The target is a YhcH/YjgK/YiaL family protein from Eubacteriales.

Target sequence: MIIDKLEHASRYYSISPDLEYALRYLEEHREELAQQPLGVSKLTDRLQIKYLSYNTVEGSRKWESHLEFTDLQYMIRGAERIGFNQAQCMVNPSKQEGKDQILYDGDGDRIRVPEGYFIILFPGEVHMSKLADKETAPVQKASLKIRL

Starting nanobody, numbered sequentially along the chain: QVQLVETGGGLVQAGGSLRLSCAASGRALSLYHVAWFRQAPGTEREFVALIQPFGTTNYADSVKGRFVISRDNDKNMAYLQMNSLKSEDTAIYYCGAFQVYDDDNLDIFGQEYYWGQGTQVTVSS

All structures here are computed, and the effect of each mutation is inferred from those predictions rather than measured.

P53V, in the binder's CDR2, is predicted to impair binding greatly. Valine touches the target's P138 just as proline does, but nearby binder residue H33 loses its hydrogen bond to target S53. Proline's ring restricts the backbone, so it may be holding the loop in a shape that valine cannot maintain. The starting design remains the parent.

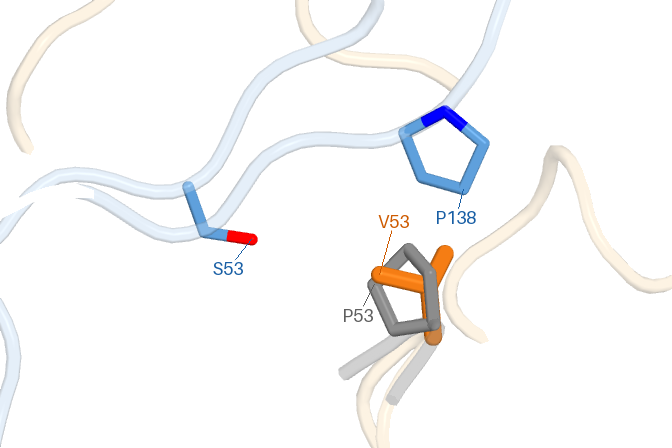
P53V beside target S53 and P138, with the old side chain in gray, the new one in orange and the target's residues in blue. Here and below, any dashes link polar atoms that lie close in one sampled model; a bond that most other predictions lack is treated as absent in the text.

T56V+Y101L+G110E is predicted to bind more tightly and becomes the parent. In CDR2, valine is about the size of threonine but has no hydroxyl, so it keeps the contact with target Q35 while giving up hydrogen bonds to the target's A34 backbone and Q140. In CDR3, Y101 lies against target N55 and V57, whereas leucine makes no lasting contact, and position 110 stays clear of the target as either residue.

The gains appear elsewhere. Binder H33 and F98 now rest against target L38, and binder Q52 forms a hydrogen bond to the backbone of target Q36. Meanwhile binder V100 loses its contact with target Y54 and its backbone hydrogen bond to N55. Better burial of the hydrophobic L38 may outweigh the lost bonds, but no single mutation can be credited.

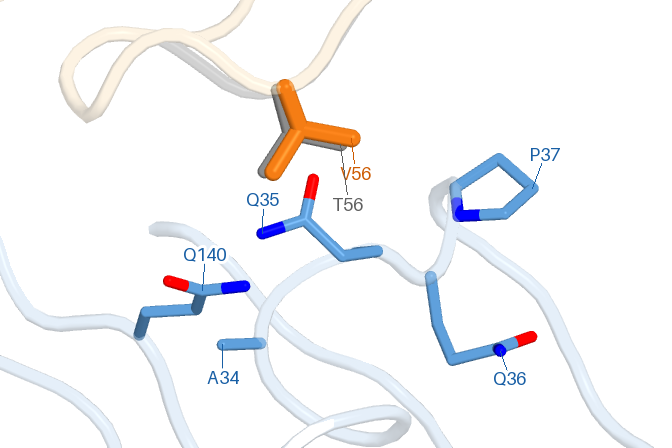
T56V with target A34, Q35, Q36, P37 and Q140.

With H33F+N105G+L106T, predicted binding is much weaker. Phenylalanine at CDR1 position 33 still meets target L38 and S53, but cannot make histidine's hydrogen bond to S53. In CDR3, the parent's L106 lies across target L38, G39, K50 and L52, while the smaller, more polar threonine only grazes K50. So does G105, which replaces an asparagine with no regular contact.

The binder also loses the bond from Q52 to target Q36 and the contact of F98 with target L38, and the salt bridge to target K130 passes from D103 to D102. Reduced hydrophobic cover is a plausible cause, though the mutations cannot be separated. The parent stands.

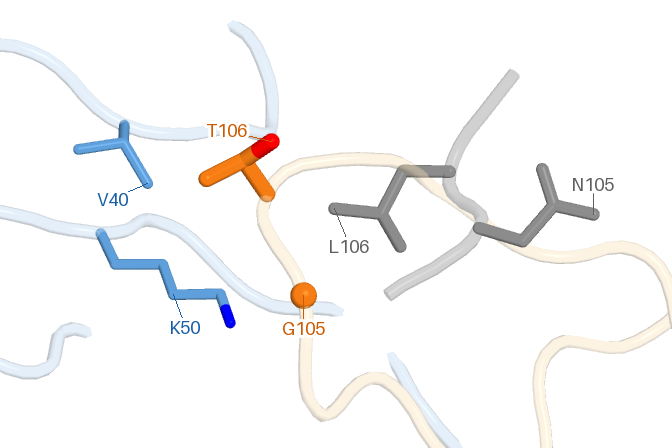
L106T and N105G near target V40 and K50, with the old binder laid onto the new pose.

Q52M+F54Y+L106S is a far poorer predicted binder, and its pose shifts. Methionine trades the hydrogen bond to the target's Q36 backbone for contact with L38. The parent's F54, in CDR2, sits against target R77, P138, V139 and Q140. Tyrosine keeps R77 and P138 and forms a hydrogen bond to the P138 backbone, but leaves the others. At 106, serine offers only a backbone hydrogen bond to target K50 in place of leucine's broad contact.

Binder V56 reaches target A34 and D102 pairs with target K130, yet H33, F98 and V100 all come away from target L38. The new polar contacts apparently do not repay the lost packing, and none of these mutations is kept.

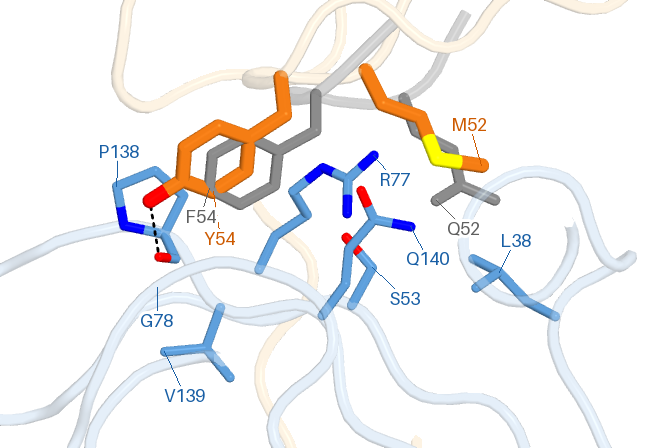
F54Y and Q52M with target L38, S53, R77, P138, V139 and Q140.

L31A+H33Y+F54R is also predicted to bind far more weakly, and the variant cannot be placed reliably on the target. Only the parent's contacts can guide an explanation. L31, in CDR1, lies against target N55, T136 and A137, with a backbone hydrogen bond to N55, and alanine would remove most of that side chain. Tyrosine needs more room than H33 between target L38 and S53, and R54 would bring a positive charge close to target R77. Any of these could contribute.

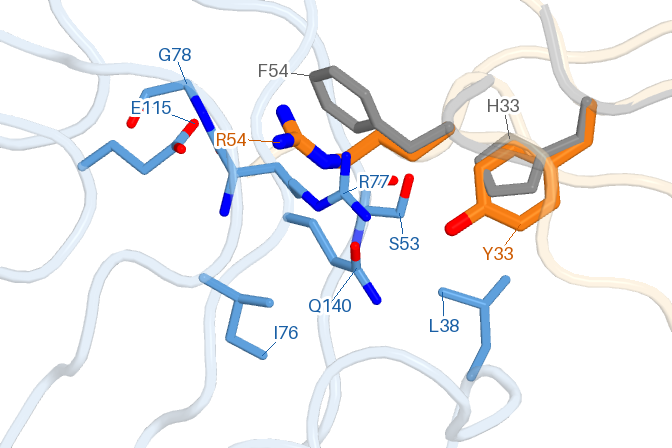
F54R and H33Y near target L38, S53, R77 and Q140, with the variant laid onto the earlier design's pose.

V100L, in CDR3, sharply weakens predicted binding and leaves the pose uncertain. The parent's valine rests against target L38. Leucine is also hydrophobic, but it is longer and branches farther from the backbone, so it may fit poorly among the parent's other side chains. Even a conservative mutation can be costly at an interface, and valine stays.

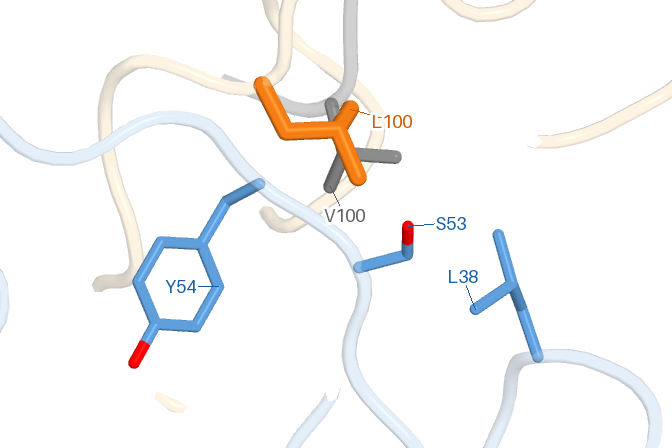
V100L with target L38, S53 and Y54.

Q99E is predicted to improve binding. Glutamine at this CDR3 position only brushes target N55, whereas glutamate forms a hydrogen bond with it. The two side chains are nearly the same shape, but a carboxylate is a stronger hydrogen bond acceptor, which probably makes it a better partner for the asparagine. This variant becomes the parent, carrying T56V+Y101L+G110E along with Q99E.

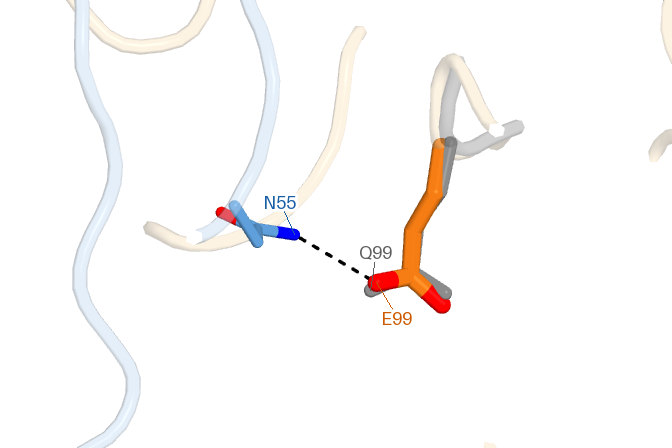
Q99E beside target N55.

For L31T+D103L+L106E, predicted binding falls steeply, and no dependable pose emerges. In the parent, CDR3 residue D103 forms a salt bridge with target K130, touches L52 and makes a backbone hydrogen bond to K50. Leucine cannot supply that salt bridge. Glutamate at 106 puts a charge where leucine covers target G39, K50 and L52, and threonine at 31 offers less nonpolar surface to target N55, T136 and A137. Each is a plausible liability, and the parent is unchanged.

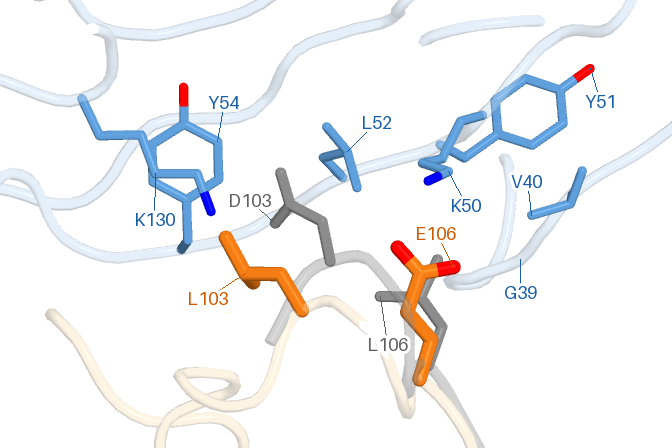
D103L and L106E near target G39, K50, L52 and K130, with the variant laid onto the earlier design's pose.

P53G is predicted to bind much more weakly, with no trustworthy placement on the target. Glycine removes the ring that touches target P138 and gives the backbone far more freedom. Together with the valine result, this suggests that the binder's P53 matters for the shape of CDR2 as well as for its direct contact.

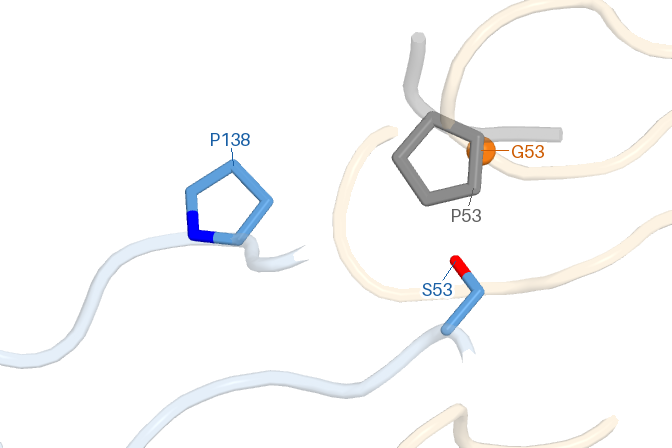
P53G with target S53 and P138.

Q52G+V100L+F109L is a poorer predicted binder than the parent. Glycine gives up the hydrogen bond from Q52 to the target's Q36 backbone. L100 only skims target L38, L52, S53 and Y54, where valine sits firmly against L38, and CDR3 position 109 has no persistent target contact before or after. Binder V56 gains target P37, while L31 loses target A137.

The penalty is smaller than for V100L alone, so the cost of leucine seems to depend on its surroundings, although the contacts do not show why. The variant is set aside.

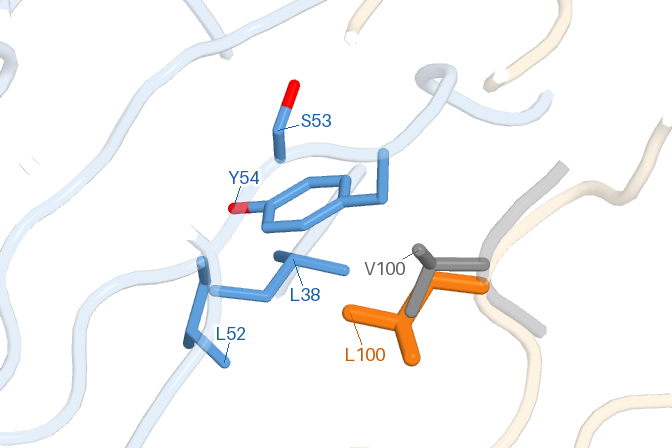
V100L with target L38, L52, S53 and Y54.

L106R on its own greatly impairs predicted binding. Leucine covers target G39, K50 and L52, while arginine finds no stable partner. Binder H33 loses both target L38 and its hydrogen bond to the S53 backbone. Binder V100 moves from L38 back to target Y54 and the N55 backbone, and E99 gains contact with N55.

A long, positively charged side chain probably suits neither this largely nonpolar patch nor the neighbouring lysine. With position 106 isolated, it also seems likelier that losing leucine contributes to the earlier results with threonine, serine and glutamate.

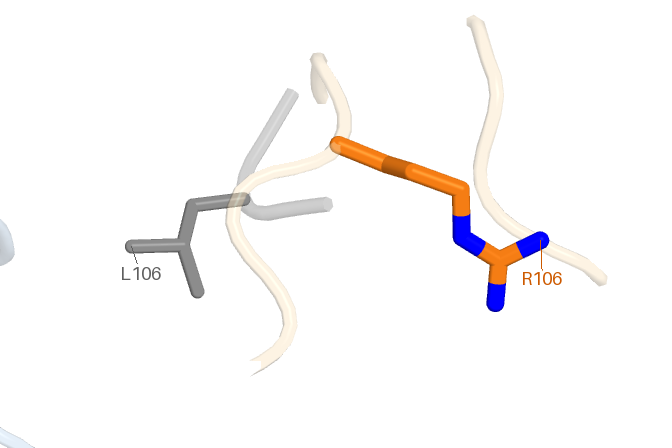
L106R, with the old binder laid onto the new pose and no target residue close enough to be drawn.

V56Y leaves predicted binding about the same. Valine touches target Q35, and the larger tyrosine extends over Q36 and P37 as well, while binder V100 loses its contact with target L38. Position 56 appears to have room for a ring, but the added surface brings no net benefit. The parent keeps valine.

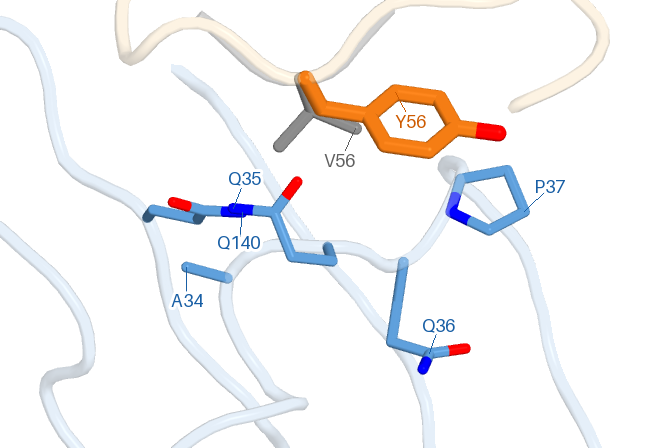
V56Y with target A34, Q35, Q36, P37 and Q140.

F54T makes a much poorer predicted binder, whose position on the target is unresolved. Threonine is probably too short and polar to replace a ring that spans target R77, P138, V139 and Q140. This single mutation shows the importance of the binder's F54 more directly than the mixed variants containing tyrosine or arginine.

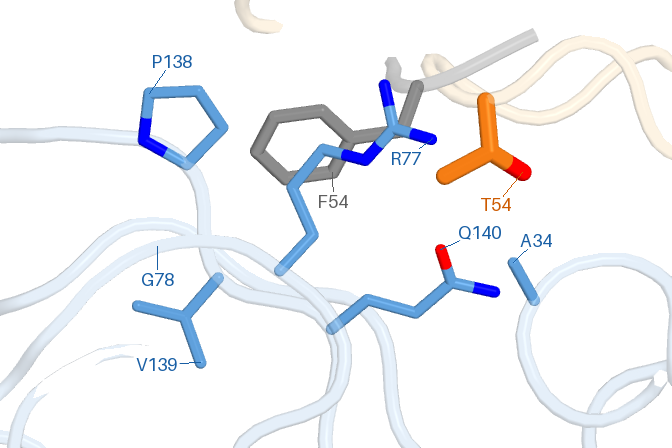
F54T with target R77, P138, V139 and Q140.

Predicted binding is far weaker with D103V. Valine touches target L52, Y54 and K130, but the salt bridge to K130 and the backbone hydrogen bond to K50 are gone, as is the contact of binder V100 with target L38. Since V56Y loses that last contact without a net penalty, the missing polar interactions are the likelier cause. Aspartate stays.

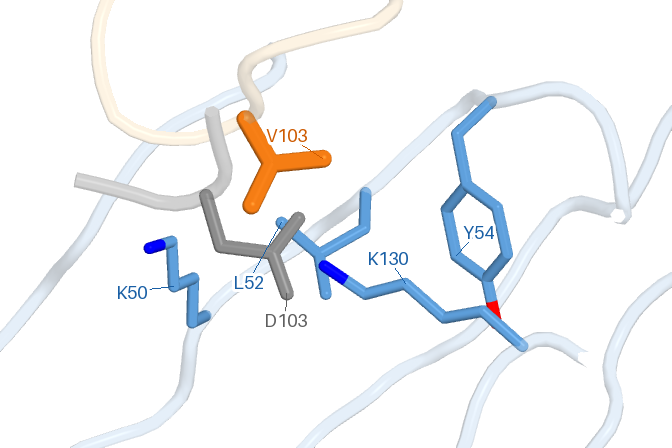
D103V with target K50, L52, Y54 and K130.

P53H is predicted to weaken binding greatly. Histidine retains target P138, reaches Y54, and both touches and hydrogen bonds to S53. Binder Q52 gains contact with target L38 as V100 loses it. The contacts alone do not explain so large a drop, but valine, glycine and histidine all lack proline's backbone constraint, which may matter more than any added contact.

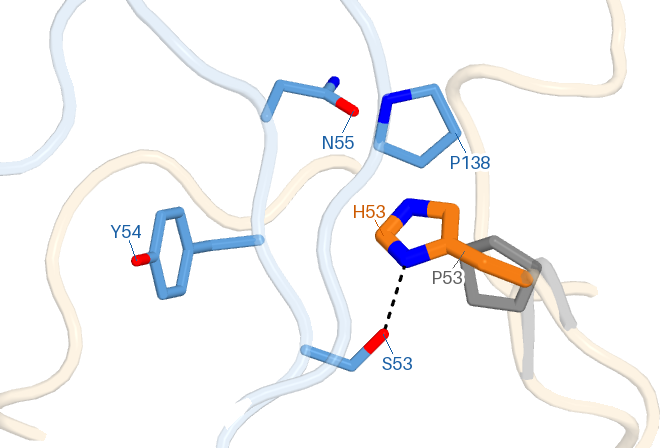
P53H with target S53, Y54, N55 and P138.

The best design overall is T56V+Q99E+Y101L+G110E. It is predicted to bind far more tightly than the starting nanobody, and its interface is modelled with confidence.

Its sequence: QVQLVETGGGLVQAGGSLRLSCAASGRALSLYHVAWFRQAPGTEREFVALIQPFGVTNYADSVKGRFVISRDNDKNMAYLQMNSLKSEDTAIYYCGAFEVLDDDNLDIFEQEYYWGQGTQVTVSS

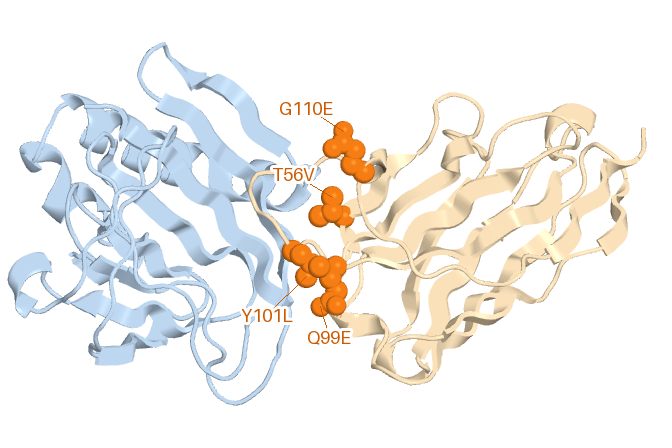
The whole final complex, with the target in pale blue, the binder in pale orange and the side chains that differ from the start as orange spheres.

Against this target, the predictions favor well-fitted hydrophobic side chains supported by specific polar partners. In CDR2, they favor proline at 53 beside target P138 and phenylalanine at 54 across target R77 and P138 to Q140. In CDR3, they favor a compact valine at 100 near target L38 and leucine at 106 over target G39, K50 and L52. Acidic residues supply much of the rest, with E99 bonding to target N55, D103 pairing with K130 and D104 with K50, although D104 is never varied.

Binder L31 against target N55, T136 and A137, H33 at target L38 and S53, and Q52 at the target's Q36 backbone also look worth keeping, though they are changed only in combinations. Position 56 accepts valine or tyrosine. The predictions argue against replacing P53, shrinking F54, lengthening V100, making position 106 polar or charged, and exchanging the charge of D103 for hydrophobic contact.